Interviewer: A phenylalanine on a strand of the target lies against the nanobody's CDR3 loop, offering both its ring and its backbone. The target is an HTH bat-type domain-containing protein from Mycobacteriales.

Its sequence is: MGRFVFQEIGPWVVEMQWHEGNFQGGPATVFIRPIEEESPPAGGISSTVLREIDFRGASAKLHEDVGKNPVGFMEQMKQRWRDRTEPMKKLRAELANGITAEYLALLSKEYVYRVSDGQSKPVEKIAEELGKSTQTVRGHLWQARKRNLLTGSIGRKGGELTIEALTVLQRMEPPDPRRVDR

The starting nanobody, numbered sequentially along its chain, is: EVQLLESGGGEVQPGGSLRLSCAASGFTFSDYSMSWYRQAPGKQREWVSTISDSGTTYYAESVKGRFTISRDNAKNTLYLQMSSLRAEDTAVYYCAKSDILSVGPPGDFKVYWGQGTLVTVKP

The predicted pose of the binder on its target:
């Protein structure tokens, strides 16, 4: 997601967004809308409103916020979600049962997540957190591919979970009352 | 709980003056922009004026030069000094506070309203 700076210009709110890691220069997006949507200002957005946007002040507020809160709100929510689910604790517990389809599916899921999240050296870090050598975890990922739980080809970023892997993972989950999707 | 209480309305002759006040509580007053809106009978509520947390002021074109918004952060009070009043200024005037801060997550903003104070400019 990124970080947001808001400015009020009369009856308007100006929402400016920077993407995480790209805080140089101006915002990537600007949205302008009435503060009170049921009482939109007569005449709509004008060039005067656009001229009053303080991009320099917004950048200053962004950098102040980054200094005080180096982890953004969206990154904090991602961390809370991961902390709540504890994926490495679950993976270690399954490894204790051996190199099963369940373990390999969970390992593949964690690997695909870390690659898609842009983490460096994802296999090395998983191995460290499992208390295993990097070579051991590479061997486990090779077995996951051999068992058709993880795809992989030359030039692809680590592969994707297969339907078989998703089926295994789904069997491991208890029924979720909210899955009825209301 | 956010509470906003307007006062100072009344009847006035054309060309006259009134000063409206809004007593605020339930939030850190100095952190927020504050606004005046008004609603004439049978019309939609319209924006009148805003003062930012840093003291920058904004006015609707219809009131520019005649109305002055100000705030006293020590007293948690918002003011609207109205001068050169006209018949079209007759309305219920509302103090308003948004929950917009300069940084934070995206989302819908709430606007909090007082009960209003009636200003009547006699013909």

How do they meet?

Designer: That phenylalanine is target F6. The binder's CDR3 covers it and nearby strand residues and reaches a helix, while CDR2 and the framework meet target loops. All the structures and outcomes here are computed predictions, and none is a measurement.

Interviewer: The start is our working design, and round one makes Y58A/V111W in the binder. What happens?

Designer: Y58 in CDR2 rests against target I9 and G10, and V111 in CDR3 against target I35. The variant ranks lower and has no reliable pose. Losing the ring or crowding position 111 could each be responsible.

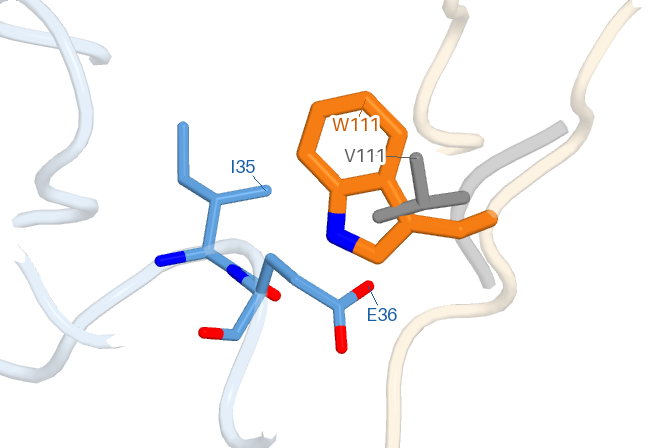
V111W beside target I35 and E36, with the old side chain gray, the new one orange and target residues blue. Dashes in these pictures mark polar contacts in a single prediction; the description keeps to bonds found in a majority of the models.

Interviewer: What about P105W/P106N?

Designer: These CDR3 prolines each meet an aromatic ring, P105 at target F73 and P106 at target F4. Replacing both ranks lower, with no trustworthy placement. Proline restricts the backbone, so the pair may help shape the loop as well as supply nonpolar surface.

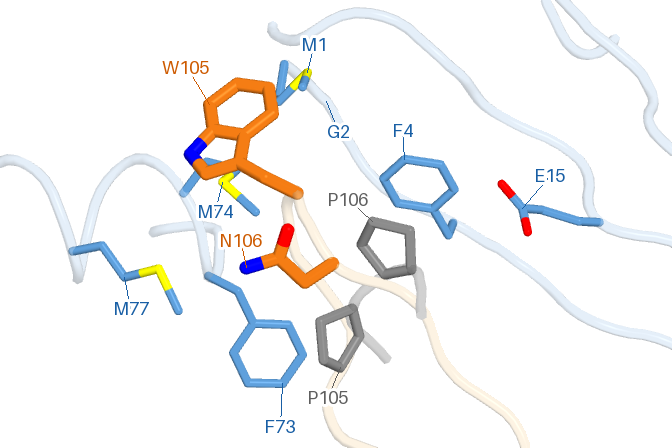
P105W/P106N overlaid on the earlier pose, near target F4 and F73.

Interviewer: And S98Y/I100V?

Designer: In CDR3, S98 hydrogen-bonds to target E8, and I100 nestles among target F6, E8, V13 and I35. This ranks far lower, and its geometry is uncertain. Tyrosine may be too large for the serine's place, though this round cannot separate the two substitutions.

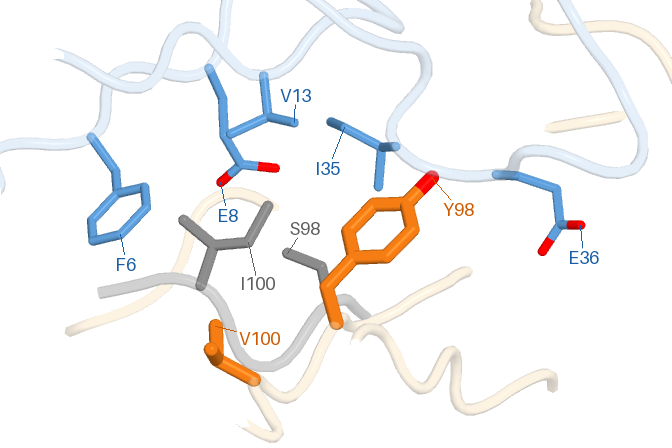
S98Y/I100V overlaid on the earlier pose, near target F6, E8, V13 and I35.

Interviewer: How does S33E/P106W fare?

Designer: S33 in CDR1 also hydrogen-bonds to target E8, while P106 lies against target F4. The pair ranks far lower, without a dependable pose. Both replacements are bigger, so crowding is plausible, and the new glutamate might also repel target E8.

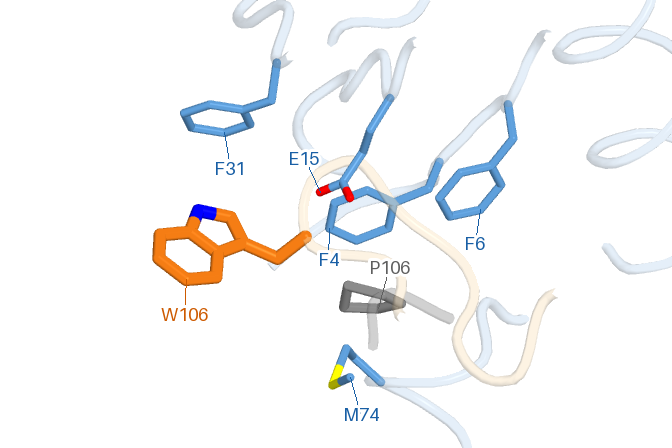
P106W overlaid on the earlier pose, near target F4, F6 and E15.

Interviewer: Round five is Y58F/S98F.

Designer: Y58 covers target I9 and G10, and S98 donates its hydrogen bond to target E8. With phenylalanine at both, the design ranks lower. Its contacts are unresolved, but each substitution removes a hydroxyl, and at 98 a ring probably suits the target's carboxylate poorly.

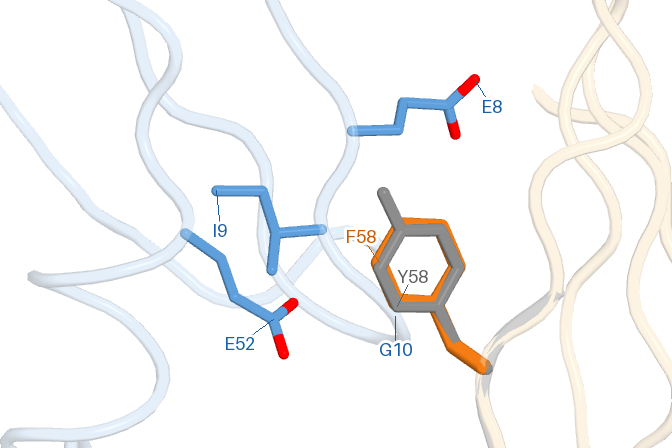
Y58F overlaid on the earlier pose, near target I9, G10 and E52.

Interviewer: What comes of P105K/V111I?

Designer: P105 starts on target F73 and V111 on target I35. The ranking is about level, so neither substitution is kept. K105 only grazes target F6, I111 touches target I35 and E36, and binder G107 loses its backbone hydrogen bond to target R33. Gains and losses may cancel.

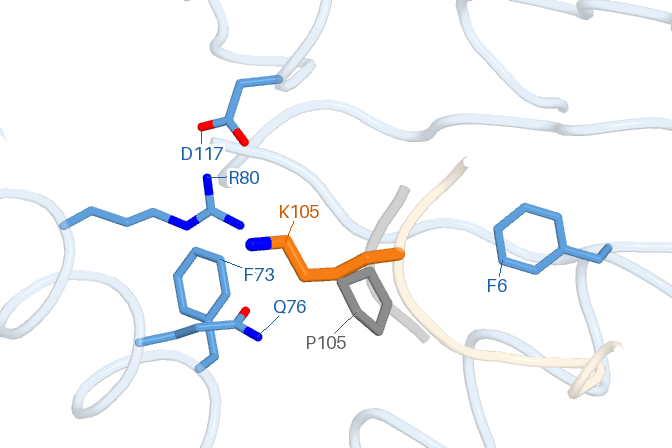
P105K with target F6, F73, Q76 and R80.

Interviewer: And I100G/S102T?

Designer: I100 sits among target F6, E8, V13 and I35. S102 makes a backbone-to-backbone hydrogen bond with target F6 and leans on target K61. The result ranks lower and cannot be placed reliably. Glycine removes a whole nonpolar side chain, a likely cost, although threonine's branch could contribute.

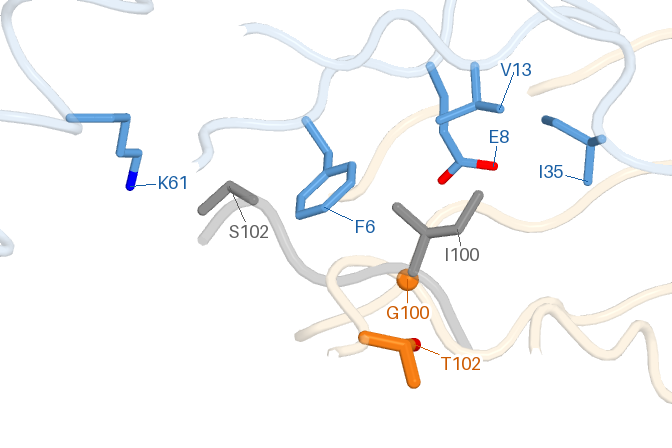
I100G/S102T overlaid on the earlier pose, near target F6, V13, I35 and K61.

Interviewer: Where does T50N/S102Y land?

Designer: T50 in CDR2 touches target G10, and S102 meets target F6 and K61. It ranks about the same, and the start remains the working design. The pose shifts, with N50 still on target G10. Y102 loses target K61 but keeps the bond to target F6, presumably because that bond uses only backbone atoms.

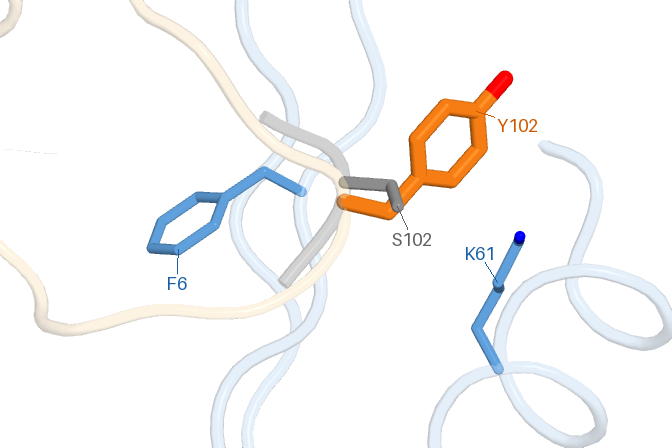
S102Y with target F6 and K61.

Interviewer: Next is Y58L/G104W.

Designer: Y58 lies over target I9 and G10, while G104 in CDR3 just brushes target F4, F6 and F73. This one ranks lower, with no clear pose. Leucine may cover the target loop less well than a flat ring, or tryptophan may not fit where glycine does.

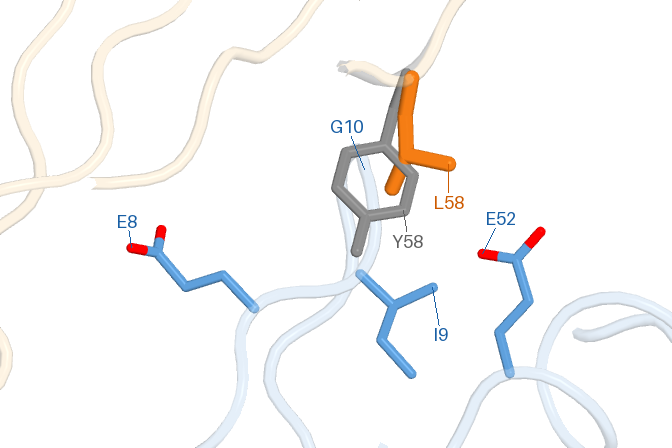
Y58L overlaid on the earlier pose, near target I9, G10 and E52.

Interviewer: What does S33R/L101Y do?

Designer: S33 bonds to target E8, and L101 in CDR3 makes only glancing contact with target F6. The variant ranks far lower, its placement uncertain. Both charges at 33 have now appeared in unfavorable pairs, which hints that size matters there, though neither is tested alone.

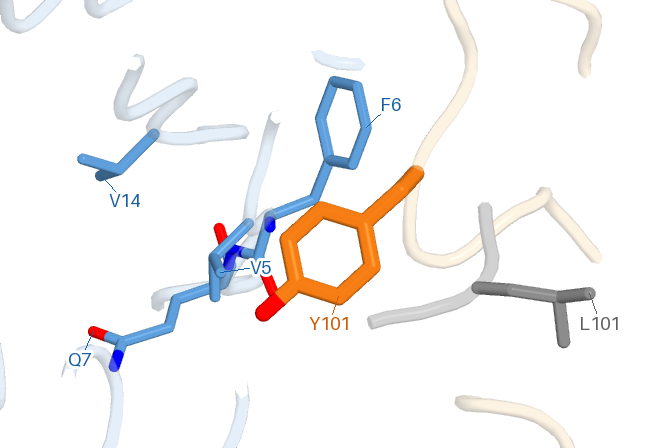
L101Y overlaid on the earlier pose, near target V5, F6 and Q7.

Interviewer: And S102D by itself?

Designer: S102 pairs with the backbone of target F6 and touches target K61 on the helix. Aspartate ranks higher and enters the working design. It keeps both contacts and adds a salt bridge to that lysine, the likely source of the gain in this setting. Elsewhere, binder Y58 gains a hydrogen bond to target E52, binder S33 loses its bond to target E8, and framework W47 leaves target G10.

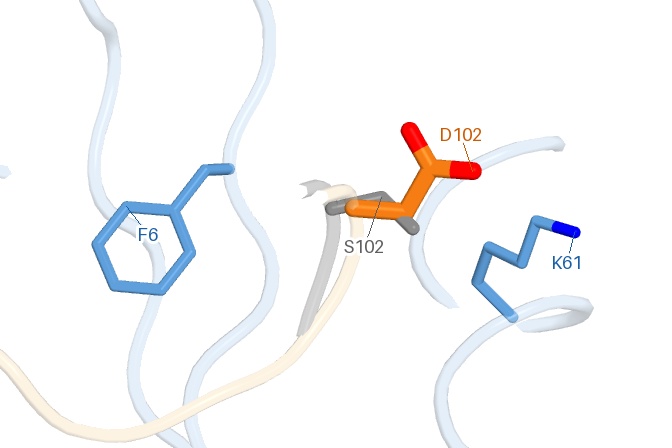
S102D with target F6 and K61.

Interviewer: From there, what about I100S/P105L?

Designer: I100 now contacts target E8, V13 and I35, and P105 remains on target F73. The pair ranks far lower. S100 finds no lasting partner, and L105 moves to target M77 and R80 as the pose shifts. Despite some new contacts elsewhere, binder G107 and F109 both lose target R33. A polar residue at 100 probably suits the largely nonpolar patch poorly, but leucine may share the blame.

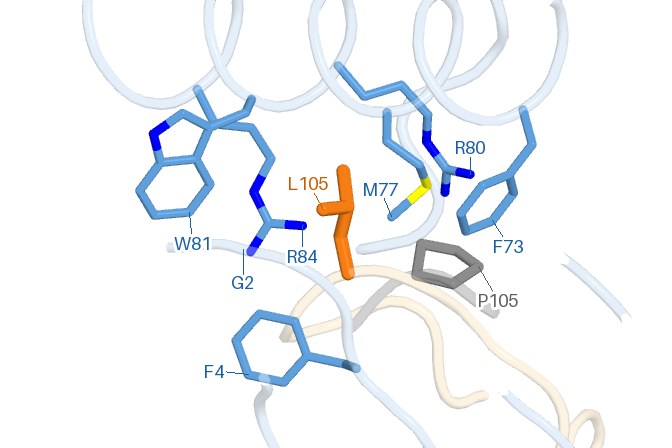
P105L with target F73, M77 and R80.

Interviewer: How about G104Y/F109M?

Designer: In the working design, G104 makes a backbone-to-backbone hydrogen bond with target F4, and F109 in CDR3 presses against target F6, V13 and R33. Changing both ranks far lower and leaves no credible pose. Added bulk at 104 and the missing ring at 109 are both possible causes.

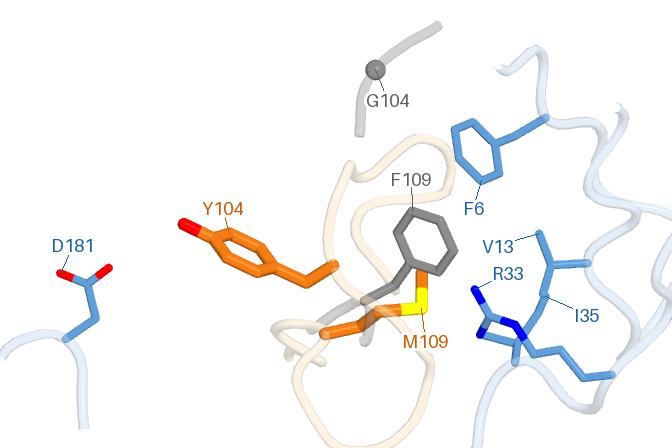
G104Y/F109M overlaid on the earlier pose, near target F6, V13 and R33.

Interviewer: And G104L alone?

Designer: It replaces the same glycine bonded to target F4, and it ranks far lower. There are no reliable contacts to read, but the effect belongs to this position. Together with the tryptophan and tyrosine variants, it suggests that the loop needs glycine's small size or backbone freedom.

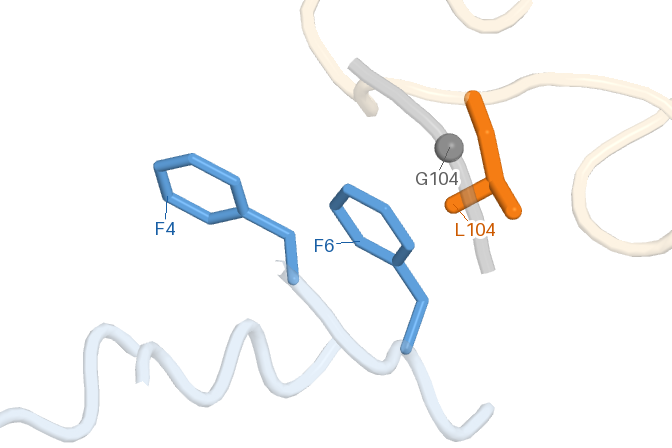
G104L overlaid on the earlier pose, near target F4 and F6.

Interviewer: What happens with L101P/D108R?

Designer: L101 scarcely reaches target F6, and D108, also in CDR3, has no consistent partner. This ranks higher, and both substitutions are carried forward. P101 settles against target F6 and R108 forms a salt bridge with target E37, although binder S98 loses its bond to target E8. Proline may steady the loop, and arginine may suit the target's acidic stretch, but their shares are unknown.

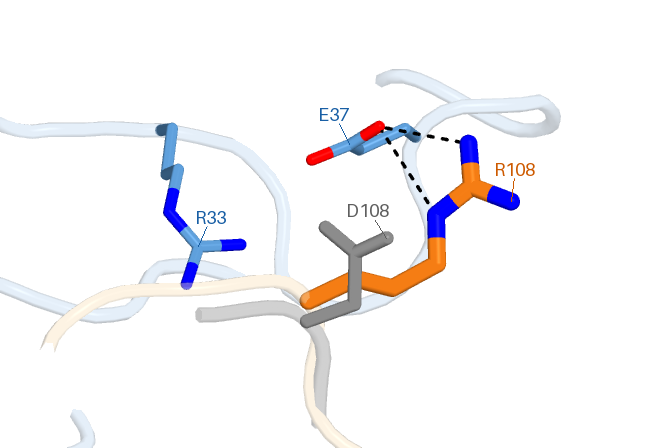
D108R with target R33 and E37.

Interviewer: And I100V/D102S?

Designer: I100 touches target E8, V13 and I35, while D102 holds the backbone bond to target F6 and the salt bridge to target K61. The combination ranks higher and becomes the working design. V100 keeps target E8 and I35 but not V13. S102 keeps both partners without the salt bridge, and binder S98 regains its bond to target E8. That bond may help, but the contacts do not fully explain the gain. Valine's showing here casts suspicion on S98Y in round three, though the background differs.

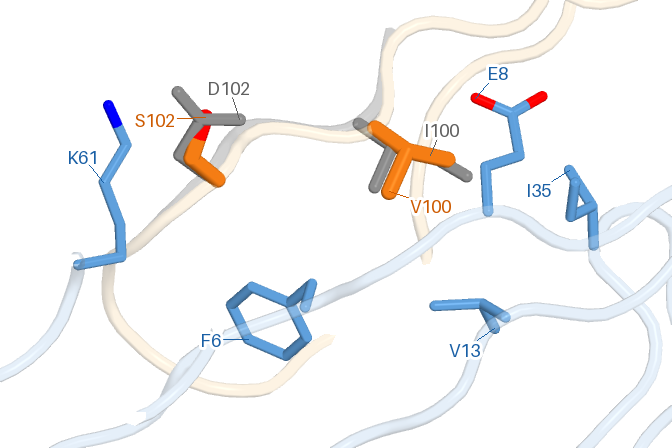
I100V/D102S with target F6, E8, V13, I35 and K61.

Interviewer: Which design is best overall?

Designer: The one carrying I100V/L101P/D108R, with serine back at 102. It ranks far higher than the start, and its interface is predicted with confidence.

Its sequence is: EVQLLESGGGEVQPGGSLRLSCAASGFTFSDYSMSWYRQAPGKQREWVSTISDSGTTYYAESVKGRFTISRDNAKNTLYLQMSSLRAEDTAVYYCAKSDVPSVGPPGRFKVYWGQGTLVTVKP

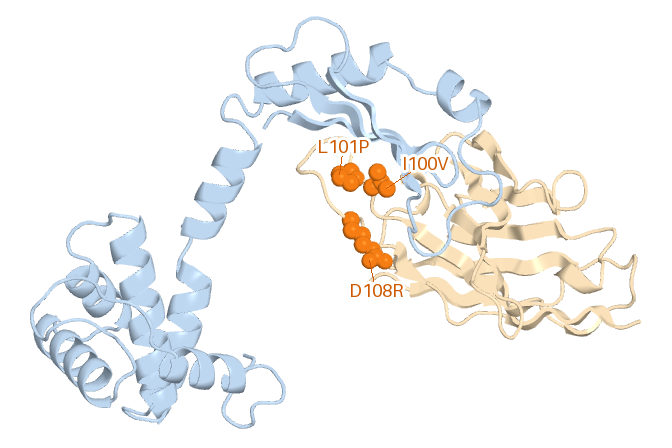
The final complex, with the target pale blue, the binder pale orange and the I100V/L101P/D108R side chains as orange spheres.

Interviewer: So what does this target want from a binder?

Designer: The predictions favor a CDR3 that hydrogen-bonds through its backbone, with S102 to target F6, G104 to target F4 and G107 to target R33. Nonpolar side chains surround those bonds: a branched one at 100 against target I35, P101 and F109 against target F6, and P105 and P106 against target F73 and F4. A small hydroxyl at 98 suits target E8. Outside that loop, binder Y58 covers target I9 and G10 and bonds to target E52, while framework Y37, R45, W47 and W113 meet target loops.

Complementary charge at 102 or 108 may improve predicted binding, yet neither salt bridge appears among the final contacts. The clearest thing to avoid is bulk at 104. On evidence from paired substitutions, the predictions also disfavor large residues at 33 and 106, aromatics at 98, glycine or serine at 100, and replacing the tyrosine at 58.